Substitutions in an antibody Fv directed at an RND transporter

The target was an RND transporter from Pseudomonadaceae.

Target sequence: MKKPLLIAALAALFSLPLQAADPAPLSQGEVRKVDAAAQKITLRHGPIASIGMPPMTMVFEVEPGSLLEGVEAGDKVRFQARQEGNRYIVTELQVVEQ

Starting Fv, numbered sequentially along each chain: VH: EVQLVQSGAEVKKPGSSVKVSCKASGYTFRNNYISWVRQAPGQGLEWMGEIRVSSGKTYYAQKFQGRVTITADESTSTAYMELSSLRSEDTAVYYCARRHITENPEAYWGQGTLVTVSS VL: NFMLTQPHSVSESPGKTVTISCTRSSGKIENHSVQWYQQRPGSAPTTVIYRNSYRASGVPDRFSGSIDSSSNSASLTISGLKTEDEADYYCQSKDLVTKVRVFGGGTKLTVL

Co-folded model of the target and the binder:
Amino acid sequence: MKKPLLIAALAALFSLPLQAADPAPLSQGEVRKVDAAAQKITLRHGPIASIGMPPMTMVFEVEPGSLLEGVEAGDKVRFQARQEGNRYIVTELQVVEQ
Amino acid sequence: EVQLVQSGAEVKKPGSSVKVSCKASGYTFRNNYISWVRQAPGQGLEWMGEIRVSSGKTYYAQKFQGRVTITADESTSTAYMELSSLRSEDTAVYYCARRHITENPEAYWGQGTLVTVSS
Amino acid sequence: NFMLTQPHSVSESPGKTVTISCTRSSGKIENHSVQWYQQRPGSAPTTVIYRNSYRASGVPDRFSGSIDSSSNSASLTISGLKTEDEADYYCQSKDLVTKVRVFGGGTKLTVL
């Protein structure tokens, strides 16, 4: 039986919670272009450690597209990205106050 | 505490203009959008337009394009909405609202300004 | 441009649950943030929900927001209804291309 409700409760009593690591520092970038219709953003970014990417200017897909709300060219941003094969996808995006 | 304080009620004649002010306090003014929303008596909310204070970029609902001008003065932390060529159907309460550019905070609303257009 | 369609009114008894719908006429609902506002008679609107499902500061957890891509709609759900919840409720969303915001027509909630 793979639904051990009792085991889950007992595990909670006898194990340290797997604490989420402090989130990796979000990568930093400057928005060069926003293409909301295509759900894409062009970022001039610093290193992206999670995918081993050095600083560069690159086009990312954005998922969900609503992350682009209120984002304009010239904005400084913090973001996360992942790689799925040949696709580079922004999954978190925050405009930095200036 | 975030506050948006609007100018007082106005009575206007058809064909004239009105300029409503919205003074912000309790936050860094330039890091915001200021929106203008009106509500005619017994009616729903109607978005008129907004300004991104840091860039001065403005966006207007098509219905008001050409009649509305939204501005911001960073030195006084005050936004303005001017509506020209007033008609009786422009009688409404006019609200300002702010949204922070980080998209984290909810909008905050001013108290509203009643503009009455009558002959 | 797009429209957001809400029912004109809904009613329900204290303690029950109500859901107010907000259907987007064009463009995908999931590609644009939805906000919900409450307005009591004679008062300025206040924010209830922003970014689809986040409650504004001070809003009880019996208020919740969601979106449904299959029906291209957003929903505001209020459980454990109280008489103080009687108000007009407006959804709002933005066109990310034109930057225009649109309010729904509003829903009058009556708590009987």

All structures and binding effects described here were predicted by computation, and none is an experimental result.

1. The first design combined VH R52->M with VH T102->F. R52 had lain against target E72 and formed salt bridges with both E72 and D75, whereas T102 had only grazed target V95 and E97. Predicted binding was reduced, and the starting Fv remained the parent. The variant could not be placed reliably on the target. Loss of the positive charge beside two carboxylates was a plausible cause, although the bulky phenylalanine may also have contributed.

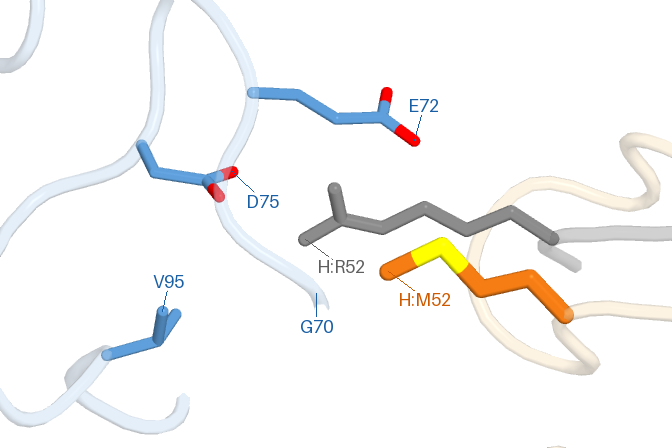
VH R52->M near target G70, E72, D75 and V95, with the old side chain in gray, the new one in orange and target residues in blue. Dashes in these pictures mark polar contacts in a single prediction; the discussion ignores those that don't recur across predictions.

2. VH Y33->K was paired with VH E103->H. The tyrosine had made hydrogen bonds to target E72 and the backbone of G70, while the glutamate had sat near the like charge of target E69. The design came out about level with the parent in the prediction and was not kept. K33 barely reached G70, and H103 rested against target Q94. Elsewhere, VH R52 gained a hydrogen bond to the G70 backbone and VH Y59 lost its bond to E72. Relief of charge repulsion may have offset the lost bonds, but the two effects were not separated.

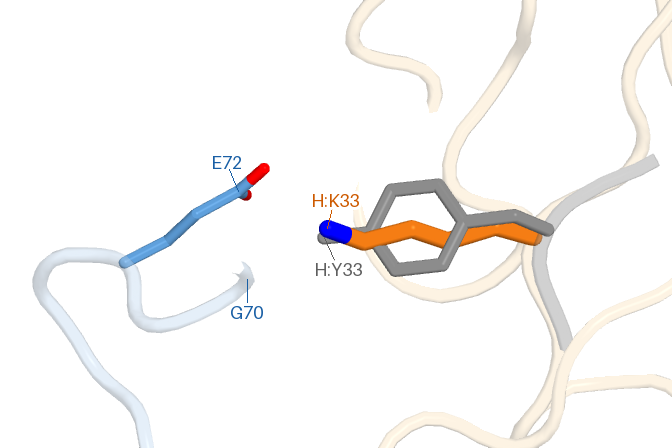
VH Y33->K beside target G70 and E72.

3. In the light chain, VL N31->Y and VL V97->M replaced an asparagine that hydrogen-bonded to target Q39 and a valine that sat against A36 and A37 in a target helix. The modelled interface deteriorated, and both substitutions were dropped. No dependable pose emerged. Both new side chains were larger and may have fitted this surface poorly, though either could have been responsible.

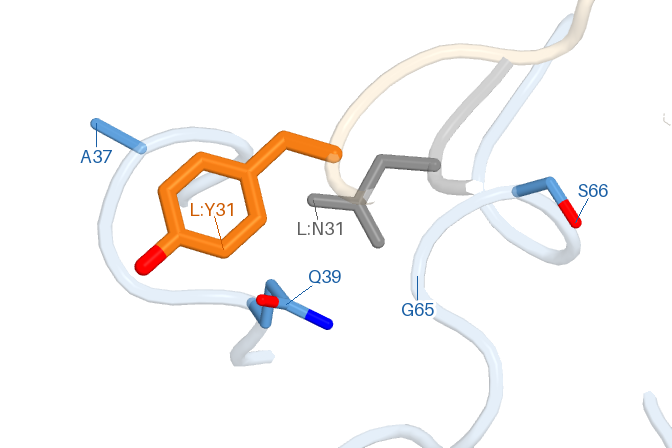
VL N31->Y with target A37, Q39, G65 and S66.

4. VH T102->R altered only the CDR-H3 threonine that lightly touched target V95 and E97. Predicted binding was essentially unchanged, so the threonine stayed. The arginine packed against E97 but also approached target R78, and repulsion between the positive charges may have cancelled any benefit of the added contact.

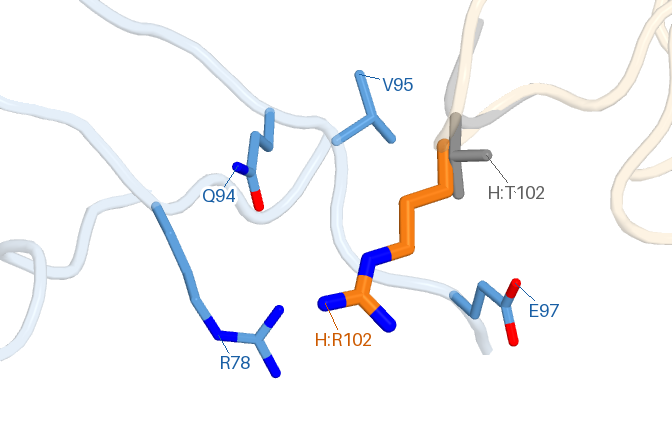
VH T102->R among target R78, Q94, V95 and E97.

5. VL K94->V shortened a CDR-L3 side chain that had rested against target E69. This design came out ahead in the prediction and became the parent. The valine made only marginal contact with E69, so the contacts did not explain the gain. The lysine had formed no salt bridge with that glutamate, and a compact, uncharged residue may simply have been easier to accommodate in the loop.

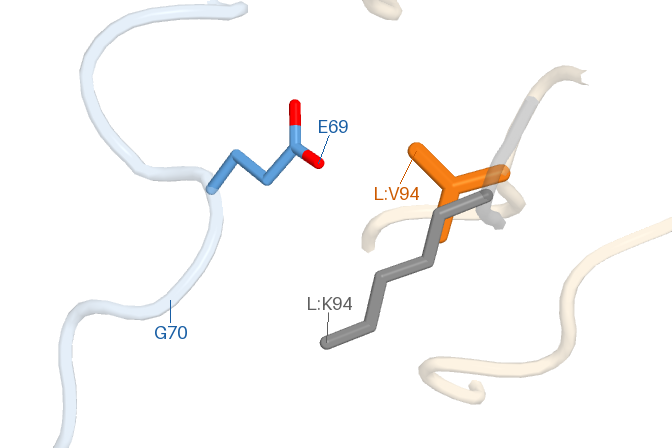
VL K94->V next to target E69 and G70.

6. VH R52->E and VH R99->P were made together on the new parent. R52 had paired with target E72 and D75, and R99, in CDR-H3, had just brushed target E69. The design fell far behind in the prediction and was discarded. Although its pose was uncertain, a glutamate facing two acidic residues would be expected to turn attraction into repulsion. Proline, which restricts the backbone, might also have distorted CDR-H3.

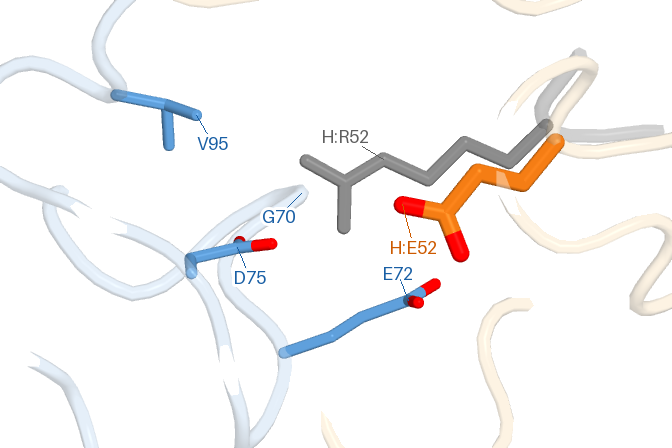
VH R52->E, with the variant laid onto the earlier design's pose, near target G70, E72, D75 and V95.

7. VH R30->H and VL E30->A changed two peripheral residues, the first in slight contact with target Q98 and the second with target P64 and S66. The modelled interface neither improved nor deteriorated appreciably, and the parent was retained. VH H30 still grazed Q98, VL A30 had no stable target contact, and VH N31 lost a hydrogen bond to target E97. Neither original side chain appeared to contribute much, consistent with their limited contact.

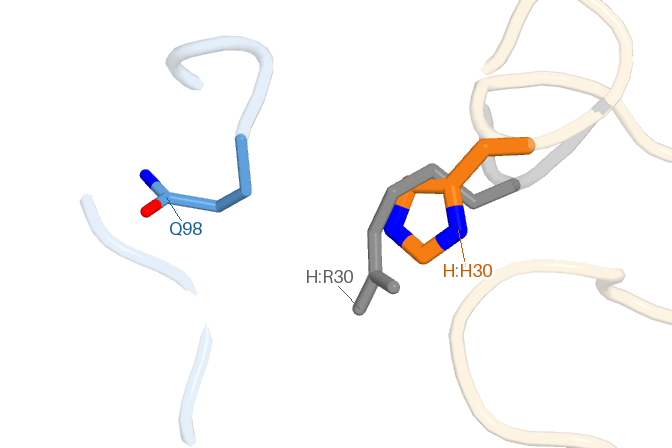
VH R30->H beside target Q98.

8. VH R52->K exchanged the salt-bridge partner of target E72 and D75 for another basic residue, while VH I101->M replaced a side chain in light contact with target V95. Predicted binding was reduced, and neither substitution was carried forward. The model gave no trustworthy arrangement of the complex. Lysine lacks the broad, planar guanidinium group with which arginine can engage neighbouring carboxylates, so charge alone may have been insufficient, but an effect of the methionine could not be excluded.

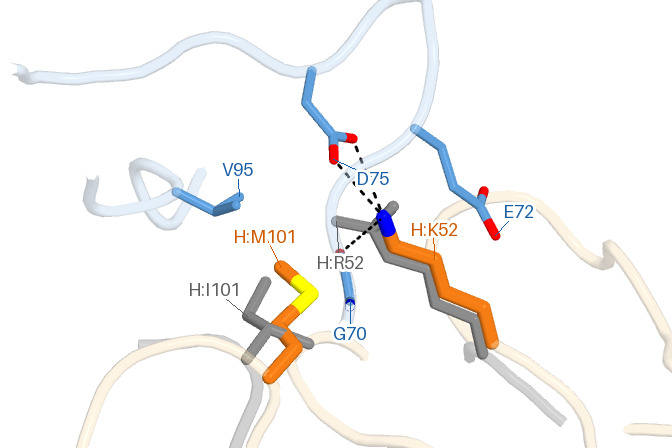
VH R52->K and VH I101->M with target G70, E72, D75 and V95.

9. VL S33->R and VL L96->D both involved neighbours of target E69, which had accepted a hydrogen bond from the serine and lain against the leucine. The pair came out behind in the prediction and was set aside. R33 packed against target S66 and E69 and hydrogen-bonded to the S66 backbone, while D96 brought a negative charge close to E69. VH S55 gained a hydrogen bond to target E72, and VH N31 lost one to target E97. Replacing the leucine's packing with charge repulsion may have outweighed the new contacts.

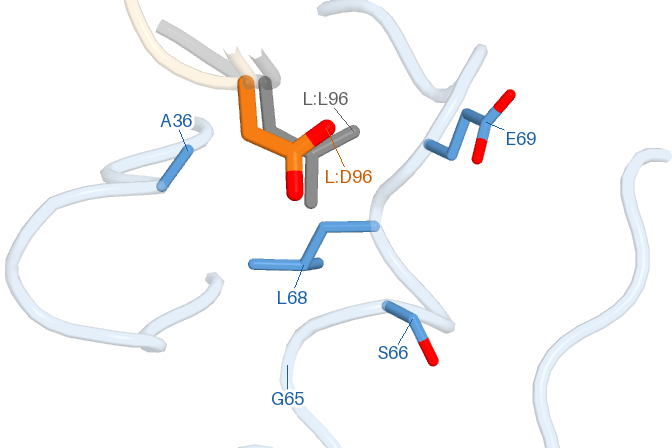
VL L96->D near target A36, G65, S66, L68 and E69.

10. VH R52->W was made alone, replacing the arginine that bridged target E72 and D75. The modelled interface deteriorated sharply, leaving the parent in place. No reliable pose was obtained, but here the loss could be assigned to a single position. A rigid, uncharged indole cannot form salt bridges and probably suited this acidic patch poorly in both shape and chemistry.

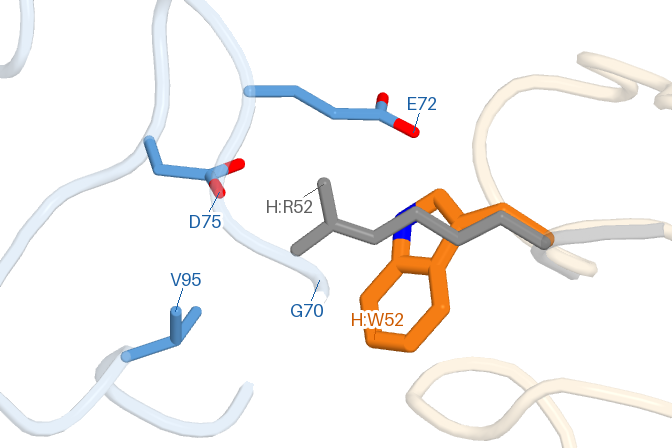
VH R52->W, with the variant superimposed on the earlier design's pose, beside target G70, E72, D75 and V95.

11. VH R30->I put a branched hydrophobic residue where arginine had skimmed target Q98. Predicted binding stayed about the same, and the substitution was not adopted. The isoleucine packed against Q98, VH S55 gained a hydrogen bond to target E72, and VH N31 lost its bond to target E97. Together with design 7, this suggested that the position tolerated quite different side chains.

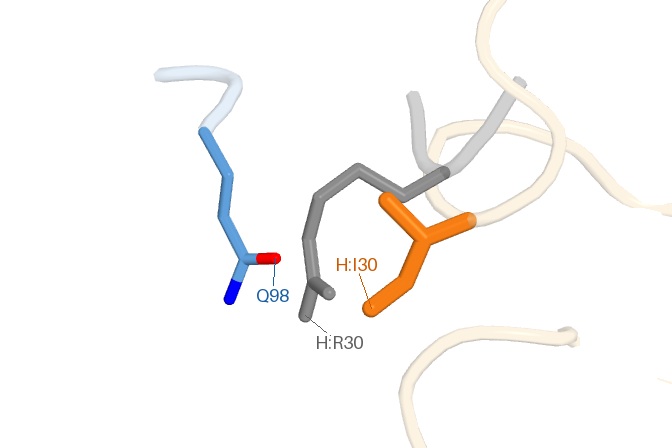
VH R30->I next to target Q98.

12. VH N104->R was combined with VL S33->V. The asparagine had made no persistent target contact, and the serine had hydrogen-bonded to target E69. Predicted binding improved, and both substitutions passed into the new parent. R104 also lacked a steady contact, whereas V33 packed against target S66 and E69. VL R51 gained a salt bridge with E69 and a hydrogen bond to its backbone, VH Y33 made a bond to target E72 that the preceding parent lacked, and VL N31 lost its bond to target Q39. The valine may have helped seat E69 against VL R51, although the added positive charge of R104 could also have favoured this acidic surface from a distance.

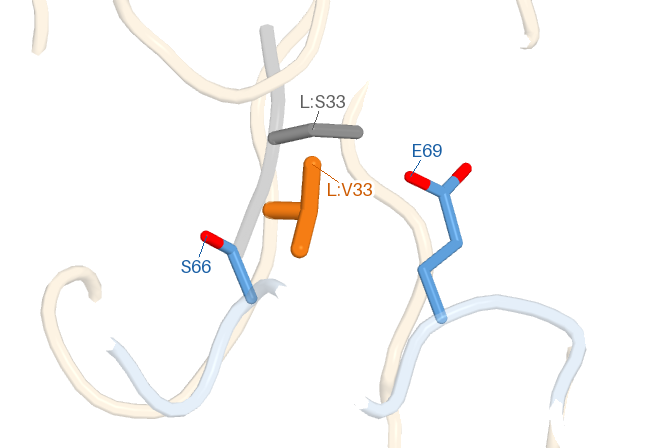
VL S33->V with target S66 and E69.

13. VH R52->Y and VL L96->N replaced, respectively, the arginine paired with target E72 and D75 and the leucine lying against target E69. A large reduction in predicted binding followed, and the parent was kept. The variant's placement was too uncertain to define contacts. The result resembled that for tryptophan, suggesting again that an aromatic ring could not stand in for the arginine, and the polar asparagine may have sacrificed packing as well.

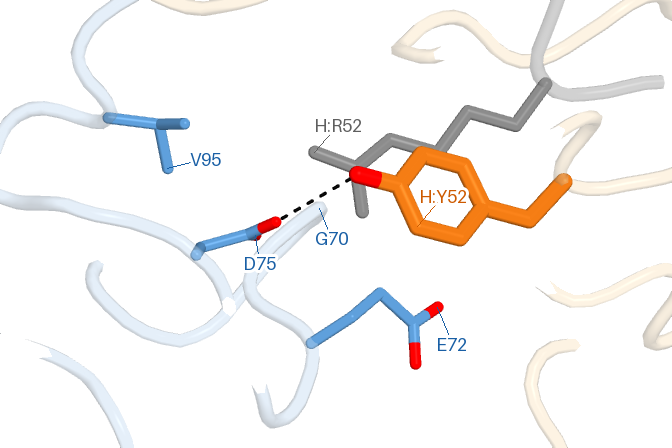
VH R52->Y among target G70, E72, D75 and V95.

14. VH Y33->K was next combined with VH R52->H. Y33 had packed against target G70 and hydrogen-bonded to its backbone and to target E72, alongside the salt bridges from R52 to E72 and D75. This design came out behind the parent in the prediction and was not retained. K33 kept a hydrogen bond to the G70 backbone, and H52 packed against and hydrogen-bonded to E72, but the salt bridges were gone. Their loss was the likelier cause, since Y33->K had been tolerated in design 2, albeit with a different accompanying substitution.

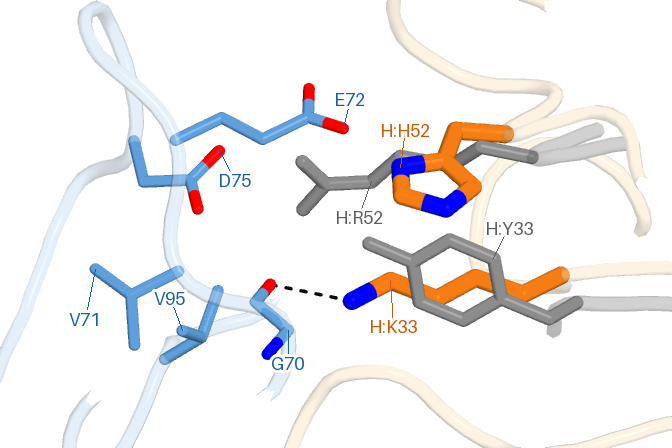
VH R52->H and VH Y33->K near target G70, V71, E72, D75 and V95.

15. VH H100->S and VL Q35->Y changed residues that had made only glancing contact with target E97 and E69, respectively. The modelled interface improved, and both were kept. S100 had no steady target contact, while Y35 packed against E69 and hydrogen-bonded to it. VH R99 gained a salt bridge with E69, and the backbone of target G70 now bonded to VH R52 instead of VH Y33. Tyrosine's reach and hydroxyl group probably helped enclose E69, though the smaller serine may also have allowed CDR-H3 to settle differently.

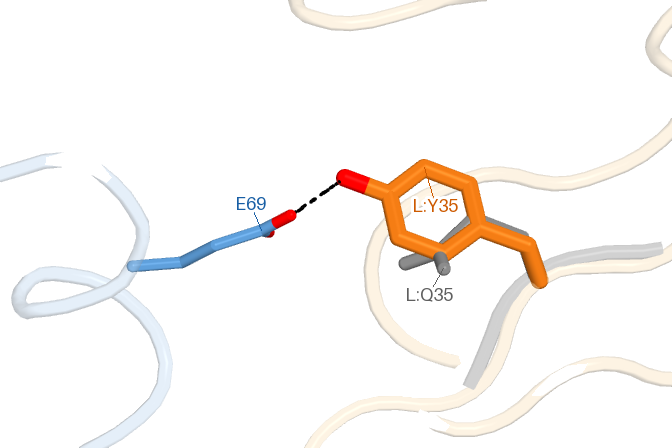
VL Q35->Y beside target E69.

Design 15 was the best overall and came out far ahead of the starting Fv in the prediction, with a confidently modelled interface. It carried VH H100->S and N104->R together with VL S33->V, Q35->Y and K94->V.

Final sequence: VH: EVQLVQSGAEVKKPGSSVKVSCKASGYTFRNNYISWVRQAPGQGLEWMGEIRVSSGKTYYAQKFQGRVTITADESTSTAYMELSSLRSEDTAVYYCARRSITERPEAYWGQGTLVTVSS VL: NFMLTQPHSVSESPGKTVTISCTRSSGKIENHVVYWYQQRPGSAPTTVIYRNSYRASGVPDRFSGSIDSSSNSASLTISGLKTEDEADYYCQSVDLVTKVRVFGGGTKLTVL

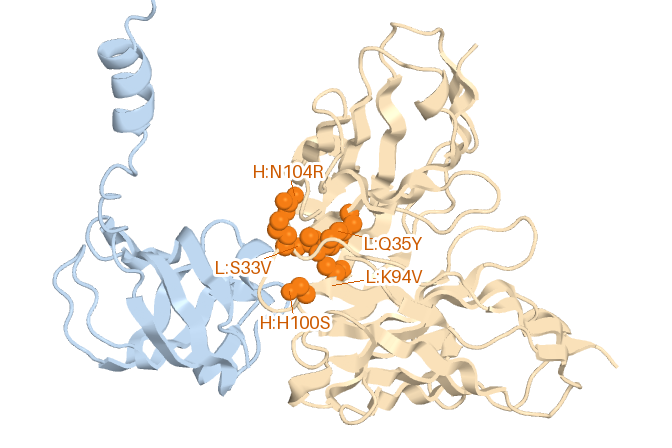
The whole final complex, with the target in pale blue, the binder in pale orange and side chains that differ from the start as orange spheres.

The predictions favoured a binder organised around the target's acidic residues. At target E72 and D75 they favoured arginine at VH 52, with VH Y33 and Y59 supplying hydrogen bonds to E72. Every design lacking that arginine fell behind, although only tryptophan was tested alone. Around target E69, the preferred arrangement combined salt bridges from VH R99, VL R51 and VL R101, a hydrogen bond from VL Y35, and aliphatic packing from VL V33, V94 and L96. Further packing came from VL V97 against target A36 and A37, and from VH I101 and T102 around target V95, while VH 30 was comparatively permissive. The predictions argued against introducing acidic residues at VH 52 or VL 96, placing aromatic rings at VH 52, or enlarging VL 31 and 97 together.